The target is a DUF5830 family protein from Halogeometricum.

Target sequence: MDRTERVELGVDLLAHVEADDLSVAEAVDRIETVTTNPTLTREILDAAELRGVIEREGGRILTRRGGTFVRFDSQVVRREGEFTCRRCGAGLSTGHFVRFESGELGPFGSSCIEKVLGRS

Starting minibinder: MSVDEELERIFLRLYEEAAKEFDKIIKERGLGSEAEILRREFEKMLEDAFIDFFIYYRKYEKKNQ

Folding the sequences together gives this model.
């Protein structure tokens, strides 16, 4: 996955976070499922802010409100196999993948996908 | 309190103190609305520095565990 694709995936991830706001640490935790490169992490946040996906205020990151959601019936796909969770590194027999316009993020275990996309 | 929470608390405190000091400079120098752009750029620089440091710290912590 090239740099541009990673940035787009990260922006899509932030666009679908259900929490109303995030600390910088909480945002980085989610973006780490896309990249651990600090330059790319800052690019993702900058691009998300430019597009109105997030706002930076008072040292916090405000996410979309009211309209931010993952449509689990059409955007989360489960696959059987042998996977390693992108968030925690655990072995999985079922991988959960989120389909965004820019690409697919995963695999995750069921609890980790909830933590990445939803509540803190 | 975890180390991650401690680091973030320090960042937020520094952010607040820097914002207060910037406000004092704007008021003392009679700077207009253009100074709000400078303030926002300064705040972004603090956030970017914290992002870099936090990512470095998390890699360091994982390497030593």
């Amino acid at each position: 996955m090239d740099r541009t694709e990673r940035v787009e995936l990260g922006v899509d991830l932030l666009a679908h976070v259900e929490a109303d706001d995030l600390s910088v640490a909480e945002a980085v935790d989610r973006i780490e499922t896309v990249t651990t490169n600090p330059t790319l992490t800052r690019e993702i946040l900058d691009a998300a802010e430019l597009r109105g996906v997030i706002e930076r205020e008072g040292g916090r990151i405000l996410t979309r409100r009211g309209g931010t959601f993952v449509r689990f019936d059409s955007q989360v796909v489960r696959r059987e196999g042998e996977f390693t969770c992108r968030r925690c590194g655990a072995g999985l027999s079922t991988g959960h993948f989120v389909r965004f316009e820019s690409g697919e993020l995963g695999p995750f275990g069921s609890s980790c996908i909830e933590k990445v996309l939803g509540r803190s | 309190m975890s180390v991650d929470e401690e680091l973030e608390r320090i960042f937020l405190r520094l952010y607040e103190e820097a914002a207060k000091e910037f406000d004092k400079i704007i008021k003392e120098r009679g700077l207009g609305s253009e100074a709000e752009i400078l303030r926002r750029e300064f705040e972004k620089m603090l956030e970017d520095a914290f992002i870099d440091f936090f990512i470095y710290y998390r890699k360091y912590e994982k390497k030593n565990q």

All structures and binding outcomes here come from computation, and none has been measured.

## Variant 1: I51Q and F54P

Would I51Q with F54P be worth keeping for binding?

Prediction: No, binding declines sharply. In the starting binder, Ile51 packs against the target's Val24, Val28 and Arg42, and Phe54 against its Ala25 and Val28. The variant cannot be placed reliably on the target. Glutamine brings polarity to a greasy patch and proline tends to break helices, so either could be responsible.

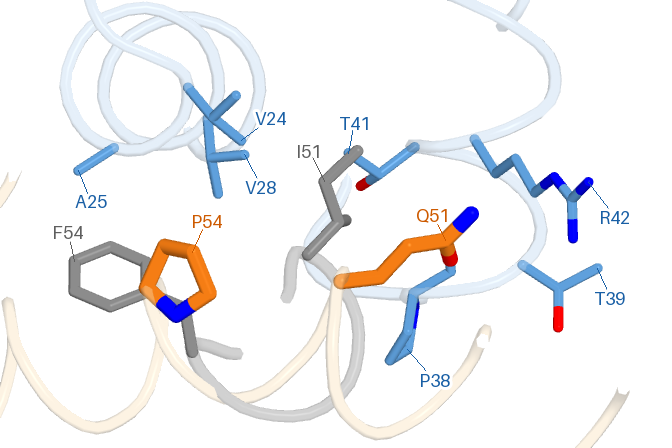
I51Q and F54P near Val24, Ala25, Val28 and Arg42, with old side chains gray, new ones orange and target residues blue. Throughout, dashed lines are the polar contacts of just the one model drawn; a bond that most other predictions lack is treated as absent in the text.

## Variant 2: R40Q and I55N

Is R40Q with I55N affinity-enhancing, affinity-reducing or neutral?

Prediction: Affinity-reducing, with no dependable bound structure. The binder's Arg40 has no lasting contact, whereas Ile55 rests on the target's Val28, Pro38 and Thr41. Losing that hydrophobic packing is the likelier cause, though the pair leaves it unproven.

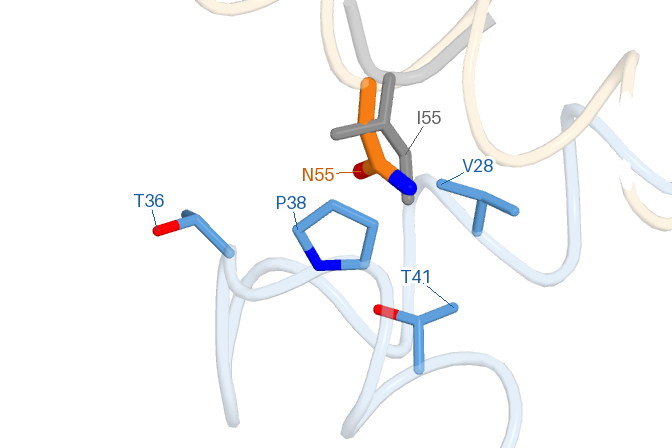
I55N beside target Val28, Pro38 and Thr41.

## Variant 3: D4S and E8Q

For binding, is D4S with E8Q an upgrade or a downgrade?

Prediction: An upgrade, and this becomes the working design. Binder position 4 makes no stable contact either way. Like the glutamate before it, Gln8 packs on the target's Ser23 and Ala25 and hydrogen-bonds to the backbone of Val24 and Ala25, though a bond to Ser23 disappears. These contacts do not explain the gain; shedding negative charge near an acidic target might.

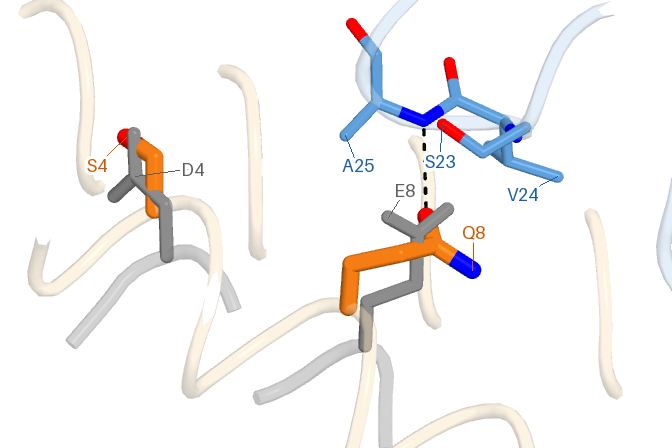
E8Q and D4S, with target Ser23, Val24 and Ala25.

## Variant 4: F50L and I55V

Would F50L with I55V make the binder better?

Prediction: Probably not; it looks much worse. The binder's Leu50 still touches target Val24, and Val55 keeps the isoleucine's partners, but both are smaller and may fit less snugly. Binder Gln8 also swaps its bond to the Val24 backbone for one to Ser23, while Arg40 and Asp48 lose salt bridges to the target's Glu49 and Arg56.

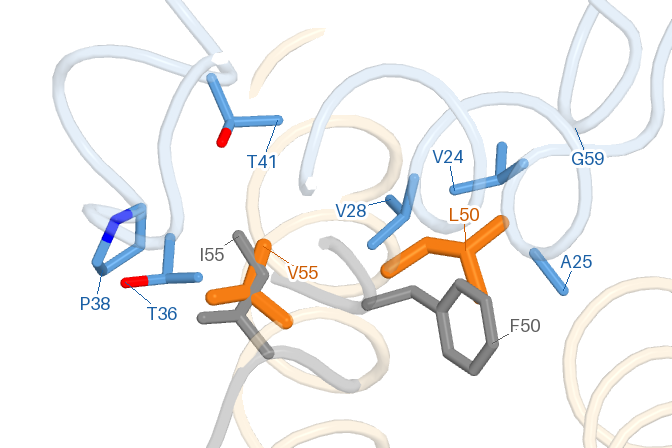
I55V and F50L near target Val24, Val28, Pro38 and Thr41.

## Variant 5: K44A and F50L

Is K44A with F50L an improvement or a regression from the working design?

Prediction: A large regression, leaving the binding mode uncertain. Alanine cannot make binder Lys44's salt bridge to target Asp46, and leucine shrinks the side chain covering target Val24. Both variants containing F50L fare badly, which casts suspicion on it without isolating it.

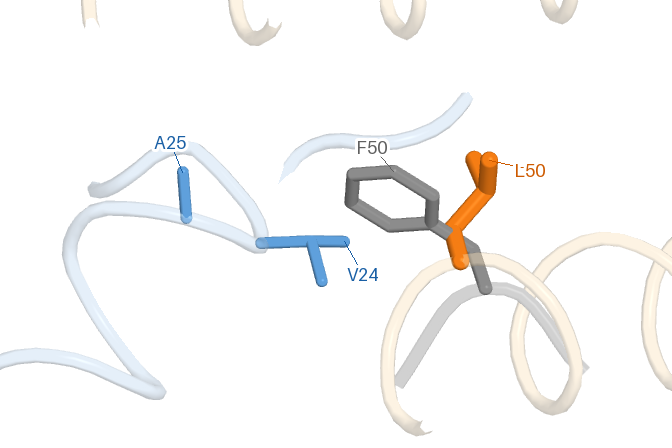
F50L beside target Val24 and Ala25.

## Variant 6: F54V

If F54V were adopted, would it be worth keeping?

Prediction: No, binding falls steeply and no convincing complex forms. The binder's Phe54 lies across the target's Ala25 and Val28. Valine is hydrophobic too, but it is probably too short to cover them, and it is less comfortable in a helix.

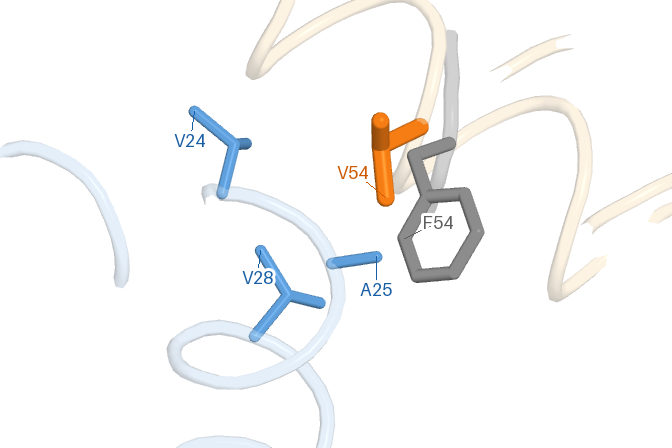
F54V facing target Val24, Ala25 and Val28.

## Variant 7: R58N

Does R58N enhance affinity, reduce it or leave it alone?

Prediction: It reduces affinity. The binder's Arg58 forms salt bridges with the target's Asp29 and Glu32. Asparagine hydrogen-bonds to both, but a neutral amide seems a poor replacement for a positive charge here. Binder Ile51 and Ile55 also slip off target Val24 and Val28, respectively.

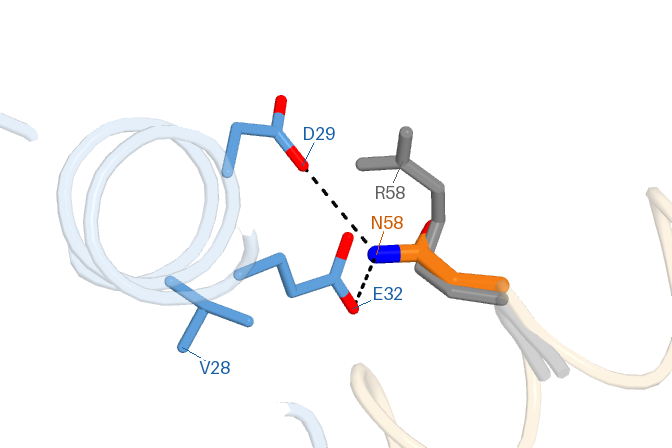
R58N with target Asp29 and Glu32.

## Variant 8: E47S

Is E47S an upgrade or a downgrade for binding?

Prediction: A major downgrade, with no reliable placement on the target. The binder's Glu47 pairs with target Arg56. Serine gives up both charge and reach, and this substitution cannot tell us which matters more.

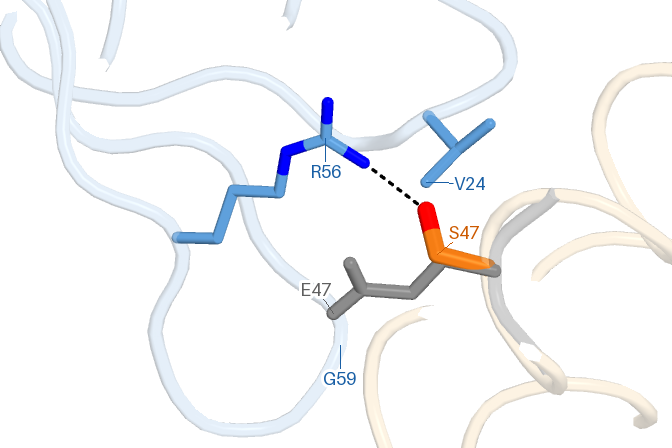
E47S near target Arg56 and Gly59.

## Variant 9: K62R

Would K62R make a better binder?

Prediction: Probably, yes, and it joins the working design. The binder's Arg62 keeps the lysine's salt bridge to target Glu32, while also packing on Thr36 and hydrogen-bonding to its backbone. Arginine's broad, branched tip plausibly lets it serve both partners. The gain comes even though binder Arg40 and Lys44 lose their salt bridges.

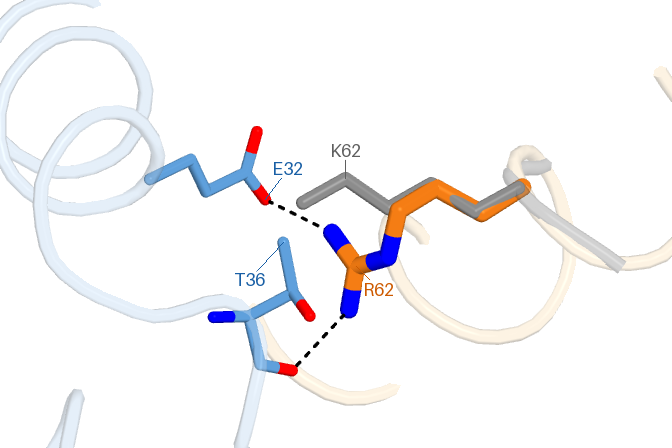
K62R with target Glu32 and Thr36, the old binder laid onto the new pose.

## Variant 10: K44R

Does K44R improve on the working design or set it back?

Prediction: It sets binding back. The binder's Lys44 only grazes target Arg56. Arginine reaches the target's Glu49 for a salt bridge, but also presses its positive charge against Arg56. Binder Glu47 stops packing on Arg56, and Asp48 loses its salt bridge to target Arg42. In this setting, those costs may outweigh the new pairing.

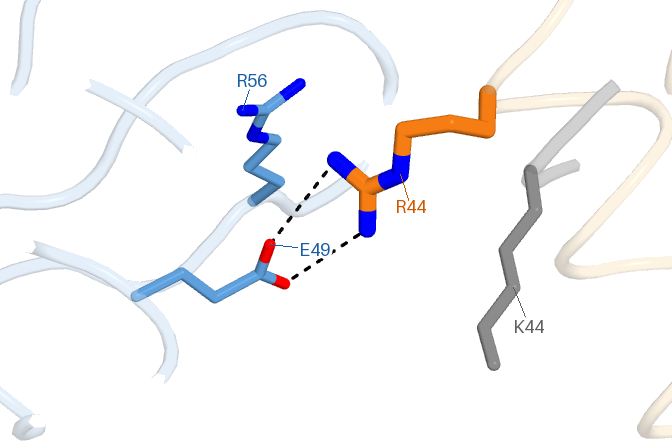
K44R with target Glu49 and Arg56.

## Variant 11: F11I and R62T

Would F11I with R62T be worth adopting?

Prediction: No, binding drops heavily and the complex is poorly defined. The binder gives up the Phe11 ring that rests on target Gly59, along with the arginine linking target Glu32 and Thr36. Threonine is short and uncharged, but either substitution could contribute.

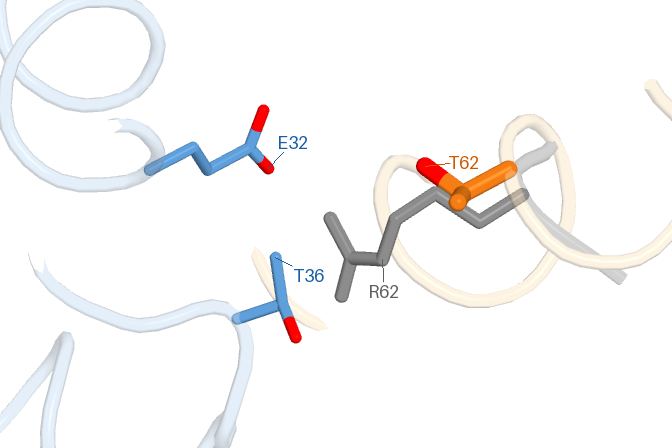
R62T near target Glu32 and Thr36, the variant laid onto the earlier design's pose.

## Variant 12: Q8L and D52V

How does Q8L with D52V classify: affinity-enhancing, affinity-reducing or neutral?

Prediction: Strongly affinity-reducing, without a trustworthy bound arrangement. Leucine's side chain cannot make binder Gln8's hydrogen bonds to the target backbone at Val24 and Ala25. Nor can valine replace binder Asp52's salt bridge to target Arg42. Both may leave polar groups unsatisfied.

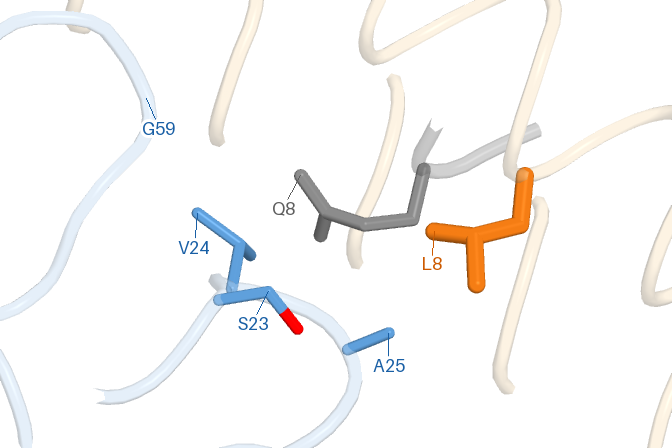
Q8L beside target Ser23, Val24 and Ala25.

## Variant 13: F11D, I51M and R58I

Do F11D, I51M and R58I together upgrade or downgrade binding?

Prediction: They downgrade it severely, and no clear binding mode emerges. The binder trades its ring on target Gly59 for a charge, reshapes the side chain against Val24 and Arg42, and loses a salt bridge to Glu32. The blame cannot be divided among the three.

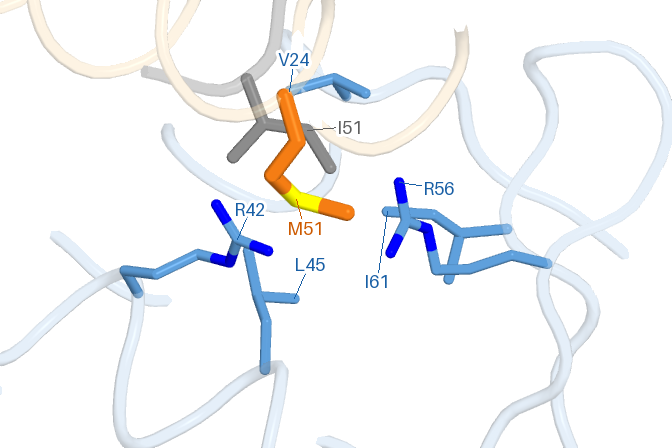
I51M near target Val24, Arg42 and Arg56.

## Variant 14: E47L, D52E and F54M

Would combining E47L, D52E and F54M make the binder better?

Prediction: Probably not; it looks worse. The binder's Leu47 packs on target Arg56 and Gly59 without the old salt bridge, Glu52 still pairs with Arg42, and Met54 retains the phenylalanine's partners. However, binder Asp48, Ile51 and Ile55 all lose interactions with target Arg42. That loosening may matter, though no single substitution is shown to cause it.

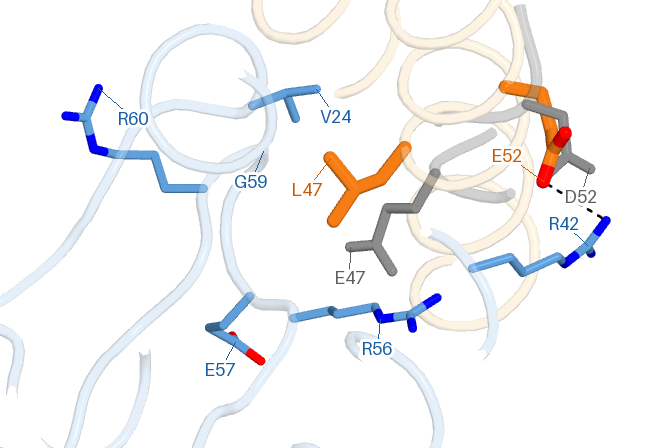
E47L and D52E with target Arg42, Arg56 and Gly59.

## Variant 15: Y15F and K59Y

In binding terms, is Y15F with K59Y an improvement or a regression?

Prediction: An improvement, and both enter the working design. The binder's Phe15 stays on target Gly58 and Gly59, so the hydroxyl appears dispensable. Tyr59 takes over the lysine's contact with target Pro38, and aromatic rings often stack well on proline. Binder Glu47 also gains packing and a backbone hydrogen bond at target Gly59, while Arg62 loses its bond to Thr36. Either substitution could drive the gain.

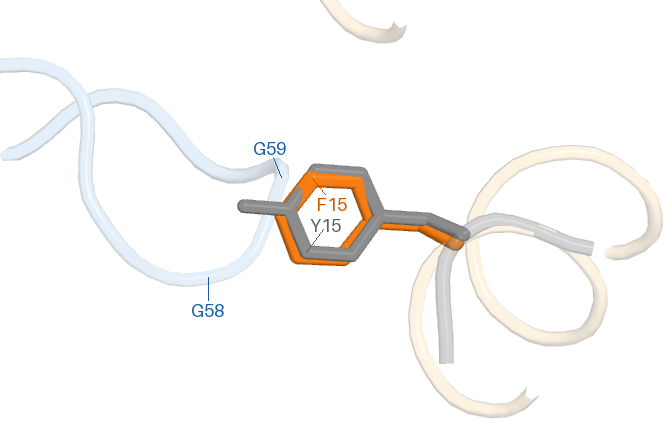
Y15F against target Gly58 and Gly59.

## Variant 16: I37T, K44R and E47L

If I37T, K44R and E47L were adopted together, would they be worth keeping?

Prediction: Yes, binding improves, and all three carry forward. Binder position 37 has no lasting target contact before or after. Arg44 again pairs with the target's Glu49 and lies against Arg56. Leu47 drops the glutamate's polar bonds but keeps its packing on target Arg56 and Gly59, and binder Ile51 now packs on Arg56 too.

K44R alone and E47L in other company both featured in predicted losses, so context seems to matter. Since leucine is tolerated at 47 and serine was not, bulk may count for more than charge there.

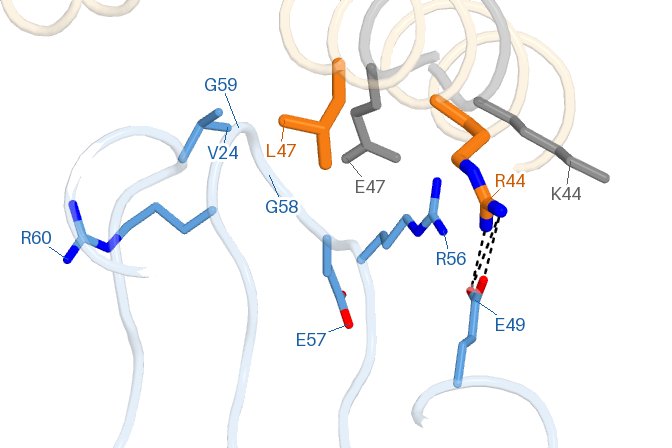
E47L and K44R with target Glu49, Arg56 and Gly59.

## Variant 17: L47M

Is L47M affinity-enhancing, affinity-reducing or neutral?

Prediction: About neutral, so the working design keeps leucine. The binder's Met47 extends beyond target Arg56 and Gly59 to Arg60 and Ile61, while Ile51 loses its hold on Arg56. Touching more residues does not necessarily raise predicted affinity.

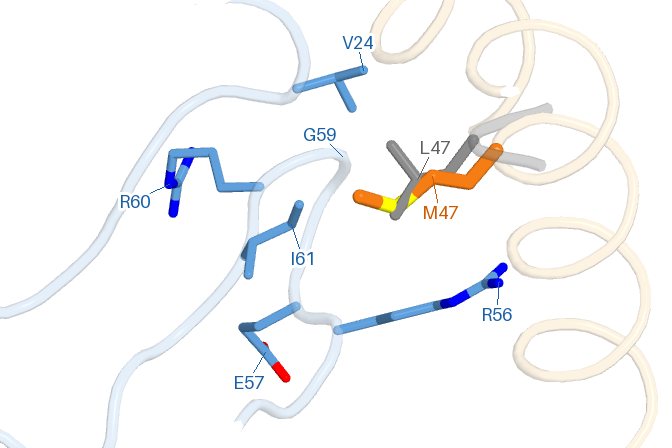
L47M near target Arg56, Gly59, Arg60 and Ile61.

## Variant 18: F15M

For binding, is F15M a step up or a step down?

Prediction: A step down. The binder's Phe15 covers target Gly58 and Gly59, whereas methionine reaches only Gly58, although binder Phe11 moves onto Gly59. Glycines leave the backbone exposed, and a flat ring probably covers it better than a flexible chain.

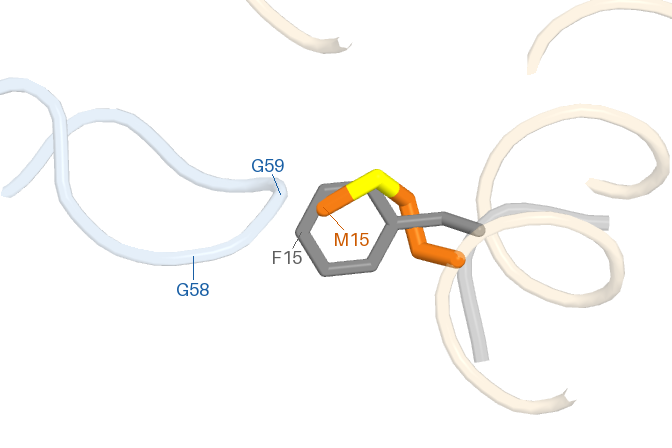
F15M beside target Gly58 and Gly59.

## Variant 19: Y56E

Would Y56E make the binder better?

Prediction: Probably not; it looks unchanged, and tyrosine stays. Binder position 56 exchanges packing on target Pro38 for a salt bridge with target Arg42, apparently an even trade.

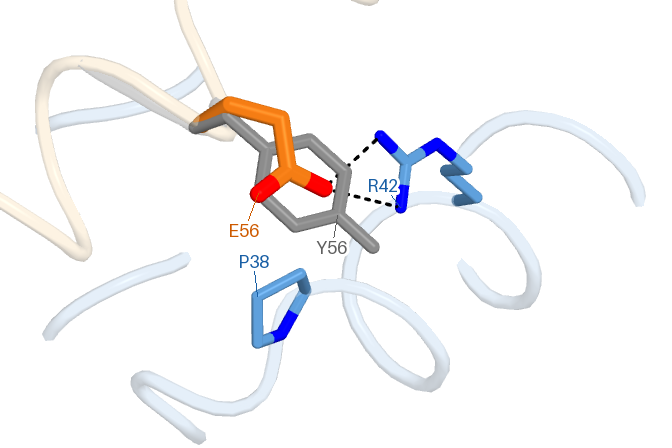
Y56E with target Pro38 and Arg42.

## What the target wants

The best design is variant 16, which carries D4S, E8Q, Y15F, I37T, K44R, E47L, K59Y and K62R. It is predicted to bind far better than the start, with a confidently modelled interface.

Final sequence: MSVSEELQRIFLRLFEEAAKEFDKIIKERGLGSEAETLRREFERMLLDAFIDFFIYYRYYERKNQ

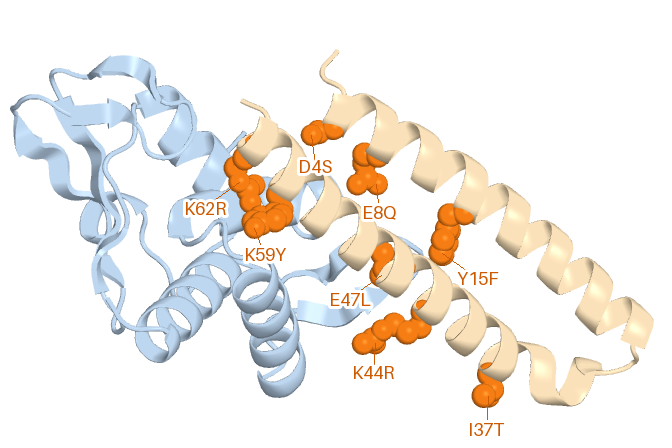
The final complex, with the target pale blue, the binder pale orange and side chains that differ from the start as orange spheres.

The predictions favor a substantial hydrophobic core: binder Phe50, Ile51, Phe54 and Ile55 against the target's Val24, Ala25, Val28, Pro38 and Thr41. Around it, they favor an aromatic ring at binder position 15 over the target's glycine loop, leucine or methionine at 47 against target Arg56, and Tyr59 on target Pro38. Binder position 56 accepts tyrosine or glutamate.

The favored polar contacts are binder Gln8 on the backbone of target Val24 and Ala25, Asp48 and Asp52 opposite the target's Arg56 and Arg42, and arginines at 58 and 62 facing target Glu32. Binder Arg44, paired with target Glu49, is supported only in combination with Thr37 and Leu47.

The predictions argue against smaller, polar or helix-breaking residues in the core, serine at binder position 47, and removing the charges at 52, 58 or 62. Several of these warnings rest on combined substitutions; the most direct evidence supports keeping Phe15, Phe54, Arg58, Arg62 and a sizeable side chain at 47.